# A nanobody against phosphoribosylformylglycinamidine synthase 2

The target is bacterial phosphoribosylformylglycinamidine synthase 2.

Target sequence: MKNDYSIGLTKISVPPTLLYSVIGKIRDVRKAVTMDAKRPKDLVYILGETRDELGGSEWFAQNGSVGSKVPQVNAKKAMKLYRALHRAITAGLVASCHDCSDGGLGVALAETAFAGGLGMHVDLKDVPYRGKKRNDYIMFSETASRFVVTIHPGNQRRFEKAMTGNVFAEIGFVSADGWFEVTGINGRLIVKDKINQLKEAWQKPLNF

Starting nanobody, numbered sequentially along the chain: EVQLVESGGGLVQAGGSLRLSCVASGITFEYSRMAWYRQPPGNERDWVATIRTTSSTYADSVKGRFTVSRDNAKNTLYLQMNSLEPEDTATYYCWDEWNRIWGQGTLVTVSS

This is the structural model for those sequences.
């Protein structure tokens, strides 16, 4: 087996400065669970549909002109998701929860793993997506009303039942190996970084 | 020790069908995220299909023709391949993402 490629933090697909973000505040989510990954083998889910809404993202600031739509909110779908997520959290089904805000899914995943001091392995093929199917669009779209959650495996079936009627997918798992890995839509590894390296890259803008 | 052993490969005519098996040992199969990849002669390994506890996904090139399934009691992952085309000729590998283990591969040759 020699097909795996290591893509370090300094490689082009995910520049370190794109992982910098100001952590948004979601009062209801914070009262119920924290954003940090808790245990190896926990399942990683995305909640909400991702669309090609890259306007204003730090990815486009690094790579030139914006070519996609400004994020939009469907209030009815958002409230349906929030209610289901709230019920799942209240029932104790959710180990961690982090919103997808500045920097999109990629930043939310990295922050979840880094905050827990745990590795994570994610597959973009499984992300519910509407629009042009590209790794960078899926990773860095700032589509509103999405969450990254982690679920203890024993809660999986109850959690999925609680999410009935919403868009969601299992996209990966939390690991003890200290690696943050993302597999792209073609099945090839596009990100492989150590959590320590992610932490340093995330913190650089703050350290002056 | 975790081991994955593929079988069921062989020569088949275009339009035909074949069922691959991957027997796993040393794992708790119900928690595993399993996949099929294939490596055409002289090319890189490409993703084919992934199975999870509640769902499965497929590469666009195989949707509607291939079906991934598993039997947890037998620790066996399956790939049912229908309407085979010469472009499906490859060595097929199973992959356990949690344990990061590849099988040895099984060769599928589709003739005209």
């Amino acid at each position: 087996m020699k097909n795996d490629y290591s893509i370090g933090l300094t490689k082009i697909s995910v520049p370190p400065t794109l992982l910098y973000s100001v952590i948004g505040k979601i009062r209801d989510v914070r009262k119920a669970v924290t954003m940090d990954a808790k245990r190896p083998k926990d399942l990683v889910y995305i909640l909400g549909e991702t669309r090609d809404e890259l306007g204003g993202s730090e990815w486009f600031a690094q790579n030139g002109s914006v070519g996609s739509k400004v994020p939009q909110v469907n209030a009815k779908k958002a409230m349906k998701l929030y209610r289901a997520l709230h019920r799942a959290i209240t029932a104790g089904l959710v180990a961690s929860c982090h919103d997808c805000s500045d920097g999109g899914l990629g930043v939310a995943l990295a922050e979840t793993a880094f905050a827990g001091g745990l590795g994570m392995h994610v597959d973009l093929k499984d992300v519910p997506y509407r629009g042009k199917k590209r790794n960078d669009y899926i990773m860095f779209s700032e589509t509103a009303s999405r969450f990254v959650v982690t679920i203890h495996p024993g809660n999986q079936r109850r959690f999925e039942k609680a999410m009935t009627g919403n868009v969601f997918a299992e996209i990966g798992f939390v690991s003890a190996d200290g690696w943050f890995e993302v597999t792209g839509i073609n099945g090839r590894l596009i990100v492989k970084d150590k959590i320590n390296q992610l932490k340093e890259a995330w913190q650089k803008p703050l350290n002056f | 020790e975790v081991q994955l052993v593929e079988s069921g490969g062989g020569l088949v005519q275009a339009g035909g069908s074949l069922r691959l098996s991957c027997v796993a040992s040393g794992i708790t199969f119900e928690y595993s995220r399993m996949a099929w990849y294939r490596q055409p002669p002289g090319n890189e390994r490409d993703w084919v299909a992934t199975i999870r506890t509640t769902s499965s996904t497929y590469a666009d090139s195989v949707k509607g023709r291939f079906t991934v399934s598993r039997d947890n009691a037998k620790n066996t992952l399956y790939l049912q391949m229908n309407s085979l085309e010469p472009e499906d000729t490859a060595t097929y590998y199973c992959w356990d993402e949690w344990n990061r283990i590849w099988g040895q591969g099984t060769l599928v040759t589709v003739s005209s």

Structures and outcomes alike come from computational prediction, with no assay behind them.

## The CDR2 and CDR1 loops

The first step is R52Y. In the binder's CDR2, Arg52 forms a salt bridge with target Asp126 and packs against Glu170. The predicted binding outlook is negative, so the starting design remains the template. The variant has no reliable pose, but a neutral phenol is probably a poor substitute for a cation beside these carboxylates.

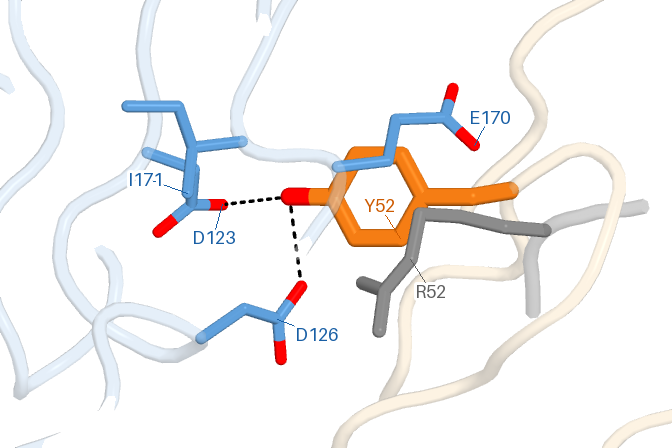
R52Y near target Asp123, Asp126, Glu170 and Ile171, with the old side chain gray, the new one orange and target residues blue. Throughout, dashed lines are the polar contacts of just the one model drawn; the text follows the consensus of the predictions, so the two can differ.

T53P alters the next CDR2 residue, a threonine that only grazes target Gln156 and Arg157. The variant is predicted to enhance affinity and becomes the template. The backbone of Pro53 hydrogen-bonds to target Arg157. Elsewhere, binder Arg33 gains contacts with target Leu43 and Gln156, and binder Glu44 pairs with target Arg188. Proline restricts the backbone and may hold the loop in a shape that seats the nanobody better.

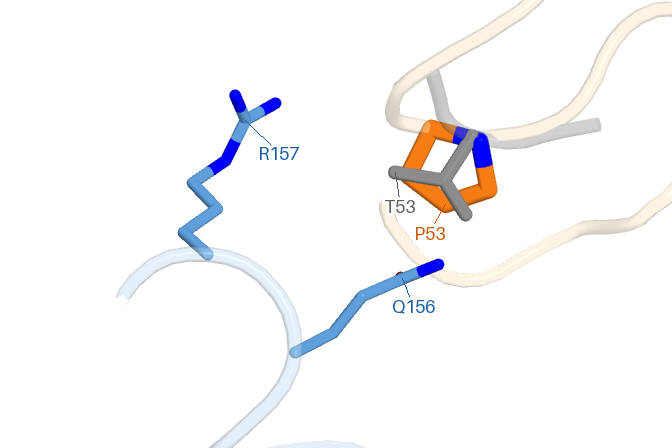
T53P beside target Gln156 and Arg157.

R33W changes CDR1, where Arg33 packs on target Leu43, hydrogen-bonds to Gln156 and forms a salt bridge with Glu170. Carrying R33W, the modelled complex appears far less stable than the template. No dependable pose emerges. Tryptophan offers a packing surface, but its rigid, uncharged ring is unlikely to replace arginine's polar interactions.

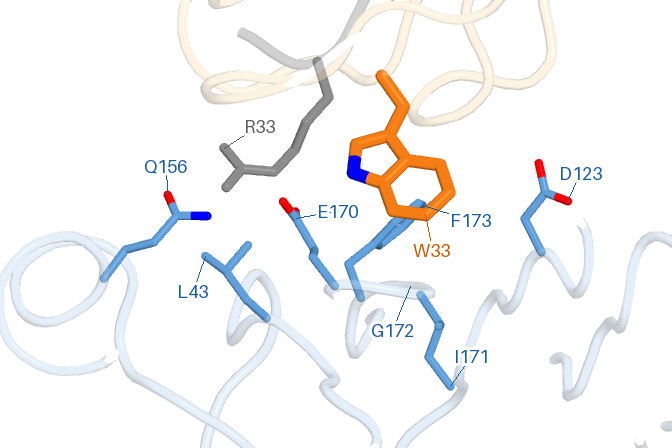
R33W among target Leu43, Gln156, Glu170 and Phe173.

P53F replaces the proline whose backbone bonds to target Arg157. Owing to this mutation, the complex is predicted to weaken greatly, and Pro53 stays. The pose is uncertain; phenylalanine may both free the backbone and crowd a site that accommodates the smaller threonine and proline.

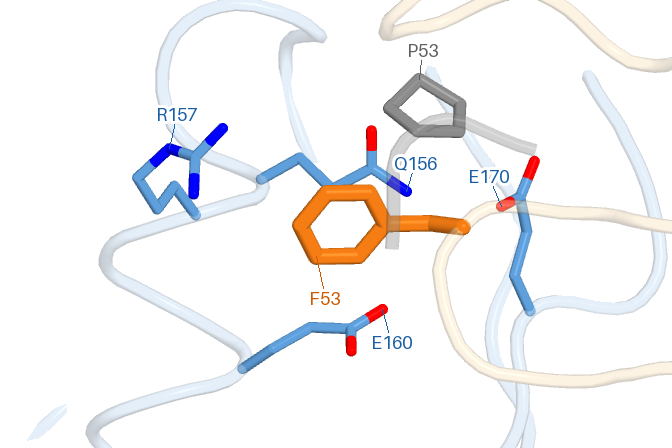
P53F near target Gln156, Arg157, Glu160 and Glu170.

## The CDR3 and CDR1 loops

In CDR3, W98F exchanges a tryptophan that rests on target Lys41, Pro153 and Phe173. The computed binding outlook is positive, and Phe98 joins Pro53 in the template. The new ring keeps Lys41 and Phe173 and touches Leu43 in place of Pro153. Binder Glu44 stops packing on target Arg188, while binder Glu97 no longer lies close to the like-charged target Asp123. The smaller aromatic ring may fit this patch more easily.

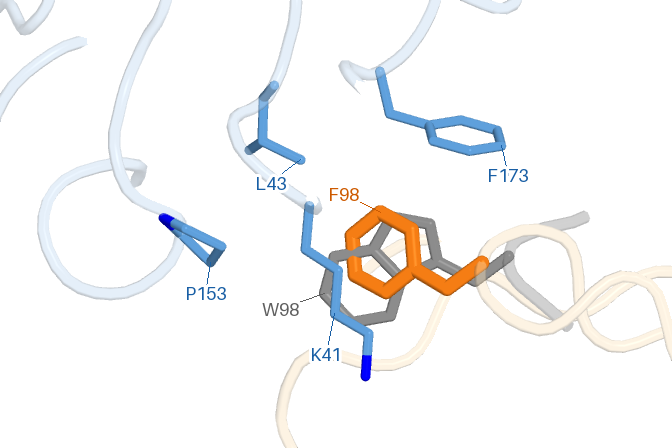
W98F with target Lys41, Leu43, Pro153 and Phe173.

R33W is now applied to this template, in which binder Arg33 still contacts target Leu43, Gln156 and Glu170. The variant is predicted to lower affinity sharply and is set aside. Again there is no trustworthy pose, suggesting that the need for arginine persists with either aromatic residue at position 98.

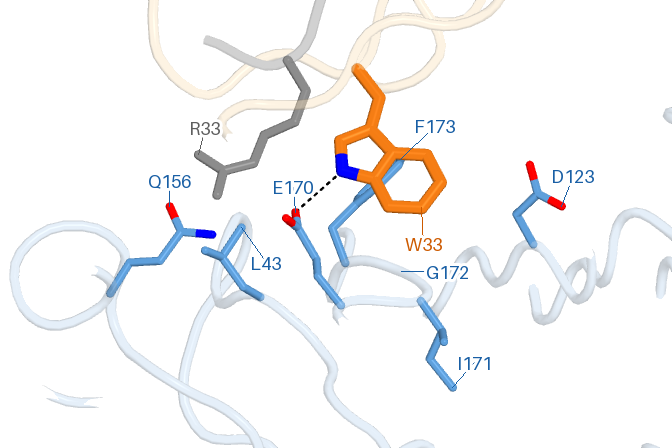
R33W near target Leu43, Asp123, Gln156 and Glu170.

R100K shortens a CDR3 side chain that packs against and hydrogen-bonds to target His121 and forms a salt bridge with Glu181. With this mutation, the modelled complex appears less stable than the template. Lys100 pairs with target Asp177 and Glu181 but loses His121, and binder Phe98 leaves target Leu43. Charge alone seems insufficient: arginine's flat guanidinium group can lie against a ring in a way that lysine's amine cannot.

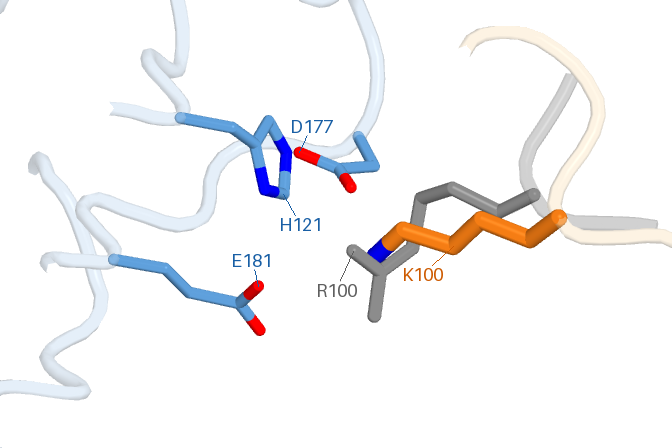
R100K with target His121, Asp177 and Glu181.

S32D/R100K combines that exchange, at the arginine touching target His121 and Glu181, with a mutation of CDR1 Ser32, which has no steady contact. The pair is predicted to weaken the complex, and neither mutation is kept. Asp32 forms a salt bridge with target Lys41, while Lys100 pairs with Asp177 and Glu181 but approaches the like-charged Lys192.

The pose also shifts. Binder Thr28 bonds through its backbone to target Lys41, and binder Arg33 and Glu97 pack on target Phe173. However, Arg33 loses target Leu43 and Gln156, and binder Glu44 loses its salt bridge to target Arg188. R100K is unfavorable by itself, so the share due to S32D is unclear.

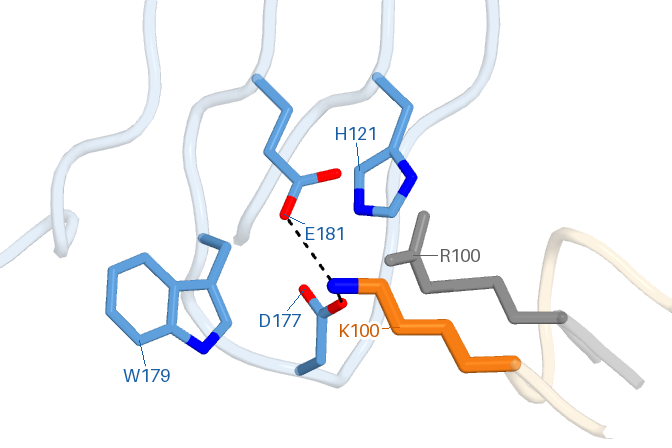
The R100K mutation of this pair, with target His121, Asp177, Trp179 and Glu181.

## Around target Glu170 and the Gln156 helix

R33Q/R52N replaces both binder arginines that pair with target Glu170. Arg33 also touches target Leu43 and Gln156, while Arg52 now pairs with Asp126, packs on Glu170 and bonds to its backbone. The predicted binding outlook is strongly negative, and the template stands. No pose is well defined. Amides can form hydrogen bonds but not salt bridges, a plausible cause that this step cannot divide between the two positions.

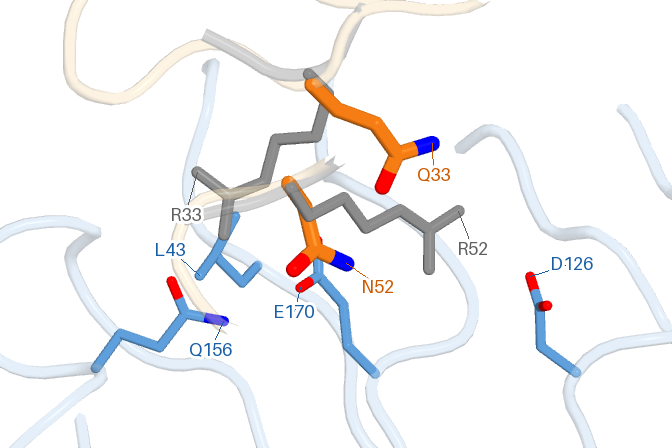
R33Q/R52N laid onto the template's pose, with target Leu43, Asp126, Gln156 and Glu170.

R52K/F98E alters the arginine at target Asp126 and Glu170 together with the ring on target Lys41, Leu43 and Phe173. The variant is predicted to lower affinity severely and yields no reliable pose. Lysine retains the charge with fewer hydrogen-bonding options, and glutamate brings a charge to a largely nonpolar patch. Either could be responsible.

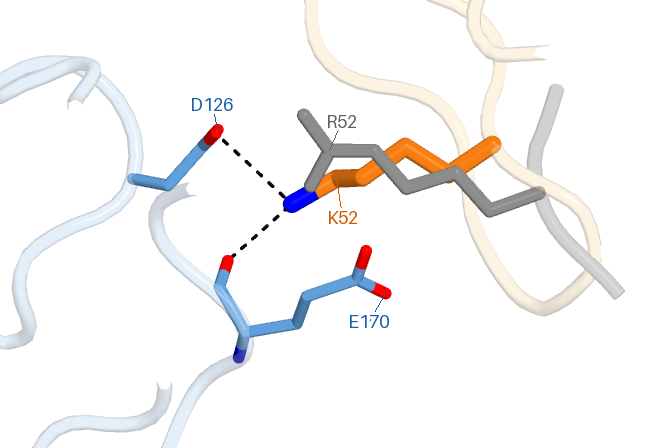
The R52K mutation of this pair, beside target Asp126 and Glu170.

R52T changes only the arginine that spans target Asp126 and Glu170. Carrying it, the modelled complex appears much less stable than the template, and its pose is uncertain. Threonine is short and neutral, whereas tyrosine is large and neutral, so the two results together suggest a need for positive charge at the end of a long side chain.

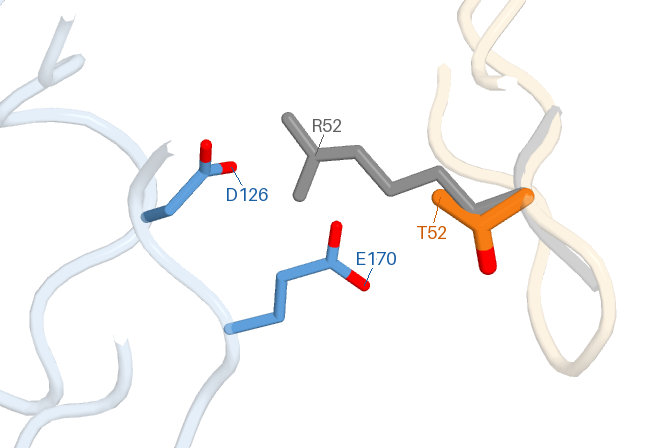
R52T laid onto the template's pose, with target Asp126 and Glu170.

T54L acts in CDR2, where Thr54 packs against target Gln156, Arg157 and Glu160 and hydrogen-bonds to Gln156 and Glu160. The complex is predicted to hold about as well as before, and the template is unchanged. Leu54 keeps the packing without the hydrogen bonds. Its larger nonpolar surface may compensate by covering the aliphatic parts of these helical side chains.

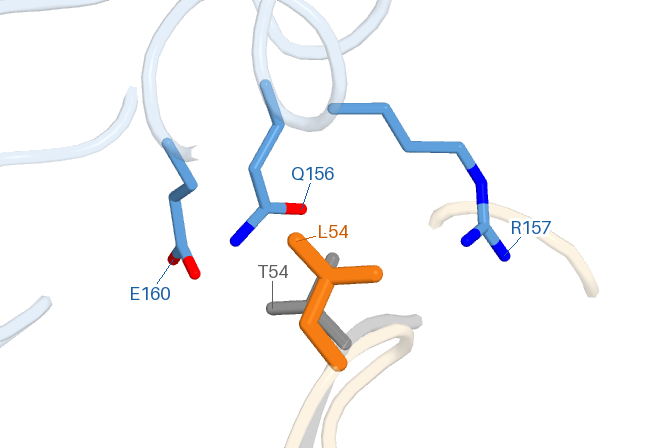
T54L against target Gln156, Arg157 and Glu160.

R33Q, now alone, replaces the binder arginine that reaches target Leu43, Gln156 and Glu170. The computed binding outlook is strongly negative, so Arg33 stays. No convincing pose is found. Since both polar glutamine and bulky tryptophan fare badly here, the salt bridge to Glu170 probably matters.

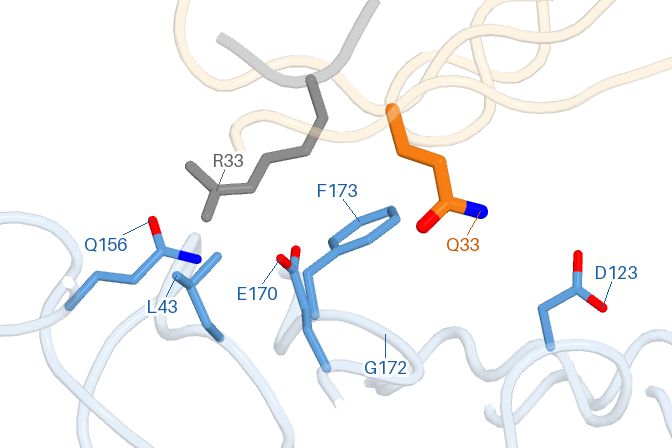
R33Q near target Leu43, Gln156, Glu170 and Phe173.

## The helix contact and the CDR3 and CDR1 loops

T54L/E97L replaces the threonine on target Gln156, Arg157 and Glu160 along with CDR3 Glu97, which only brushes target Phe173. The variant is predicted to enhance affinity, and both mutations enter the template. Leu54 packs on the same helix residues, while Leu97 lightly touches target Asp123 and Phe173.

Binder Arg52 gains a salt bridge to target Asp123 but loses its bond to the Glu170 backbone. Binder Thr57 bonds to target Asp126, and binder Glu44 packs on target Arg188 again, while Phe98 gives up target Lys41 and Leu43. Because T54L alone is neutral, the gain points to E97L, at least alongside Leu54. Its own slight contacts explain little, but removing a negative charge may ease the approach to this acidic surface.

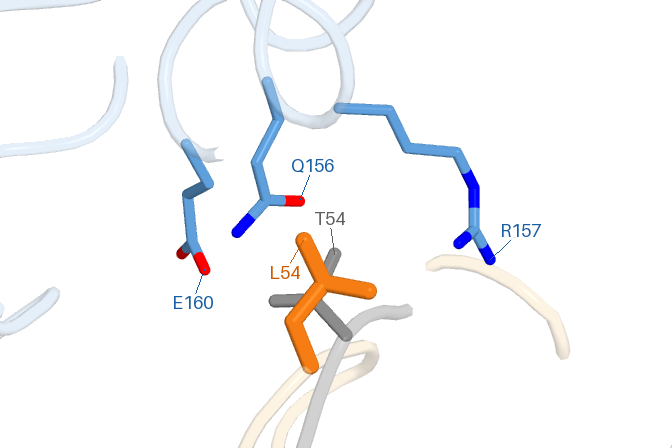
The T54L mutation of this pair, with target Gln156, Arg157 and Glu160.

L54K/F98A changes the leucine on the target helix and the phenylalanine on target Phe173. With both mutations, the modelled complex appears far less stable than the template and has no dependable pose. Lysine could be repelled by target Arg157, and alanine removes the aromatic ring, but their effects cannot be separated.

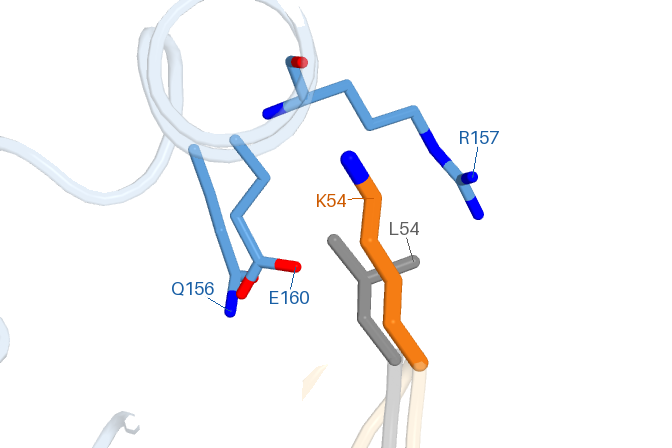
L54K from this pair, laid onto the template's pose, with target Gln156, Arg157 and Glu160.

S32D, on its own, adds a charge where binder Ser32 makes no lasting contact. The complex is predicted to weaken, so serine is retained. Asp32 again pairs with target Lys41, and the pose again shifts. Binder Tyr31 gains target Pro153 and Phe98 gains target Pro40 and Lys41, but Arg33 loses target Leu43 and Gln156, and Glu44 stops packing on target Arg188. The new salt bridge seems to draw the nanobody away from more valuable contacts.

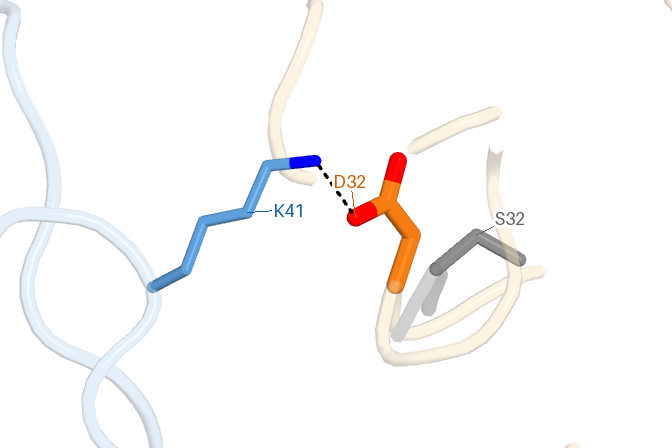
S32D beside target Lys41, with the old binder laid onto the new pose.

L54S shrinks the binder side chain lying on target Gln156, Arg157 and Glu160. The predicted binding outlook is negative, and leucine stays. Ser54 makes only glancing contact with Glu160. Threonine and leucine both pack on this helix, and serine is probably too small to do so.

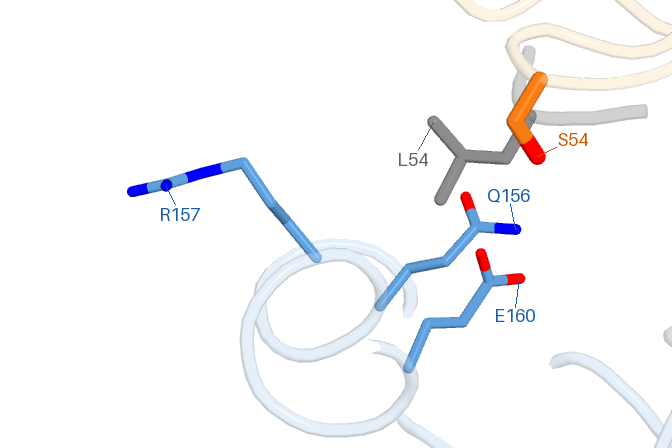
L54S facing target Gln156, Arg157 and Glu160.

L54M/L97N replaces the leucine on that helix and the leucine that grazes target Asp123 and Phe173. The variant is predicted to lower affinity greatly and is not adopted. Without a reliable pose or either single mutation for comparison, the loss cannot be assigned to the flexible methionine or the polar asparagine.

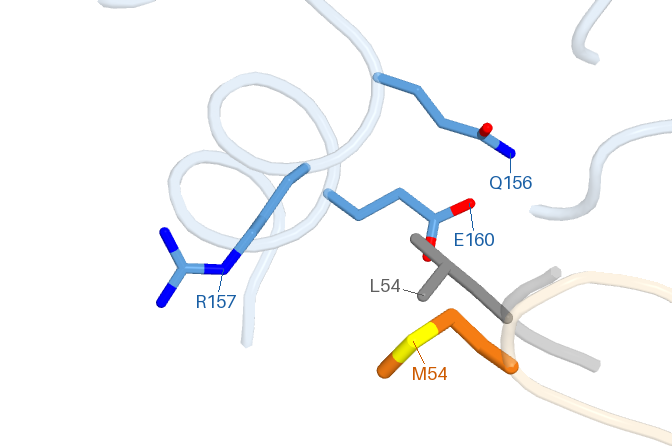
The L54M mutation of this pair, near target Gln156, Arg157 and Glu160.

## The whole interface

The best design carries T53P/T54L/E97L/W98F. It is predicted to bind far better than the starting nanobody, although its modelled interface is only moderately confident.

Final sequence: EVQLVESGGGLVQAGGSLRLSCVASGITFEYSRMAWYRQPPGNERDWVATIRPLSSTYADSVKGRFTVSRDNAKNTLYLQMNSLEPEDTATYYCWDLFNRIWGQGTLVTVSS

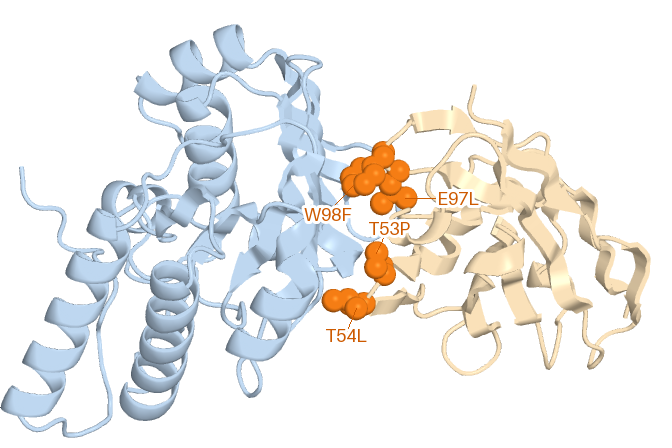
The final complex, with the target pale blue, the binder pale orange and the side chains changed from the start as orange spheres.

The predictions favor arginine at binder positions 33 and 52, where it meets the target's acidic patch: Arg33 pairs with Glu170, and Arg52 with Asp123, Asp126 and Glu170. Arginine is also preferred to lysine at position 100, against target His121 and Glu181. Around these charges, the models favor proline at 53, a side chain large enough to pack on the helix at 54, leucine over glutamate at 97, and phenylalanine at 98 against target Phe173.

Other binder contacts are present but untested by mutation. Thr57 bonds to target Asp126, framework Glu44 and Asp46 pair with target Arg188, Tyr37 and Trp47 pack on target Gly187, and Trp47 also rests on target Lys125.

The predictions disfavor neutral replacements at binder positions 33 and 52, a bulky ring at 53 and serine at 54. They also disfavor aspartate at 32, whose salt bridge comes with a shifted pose and the loss of established contacts.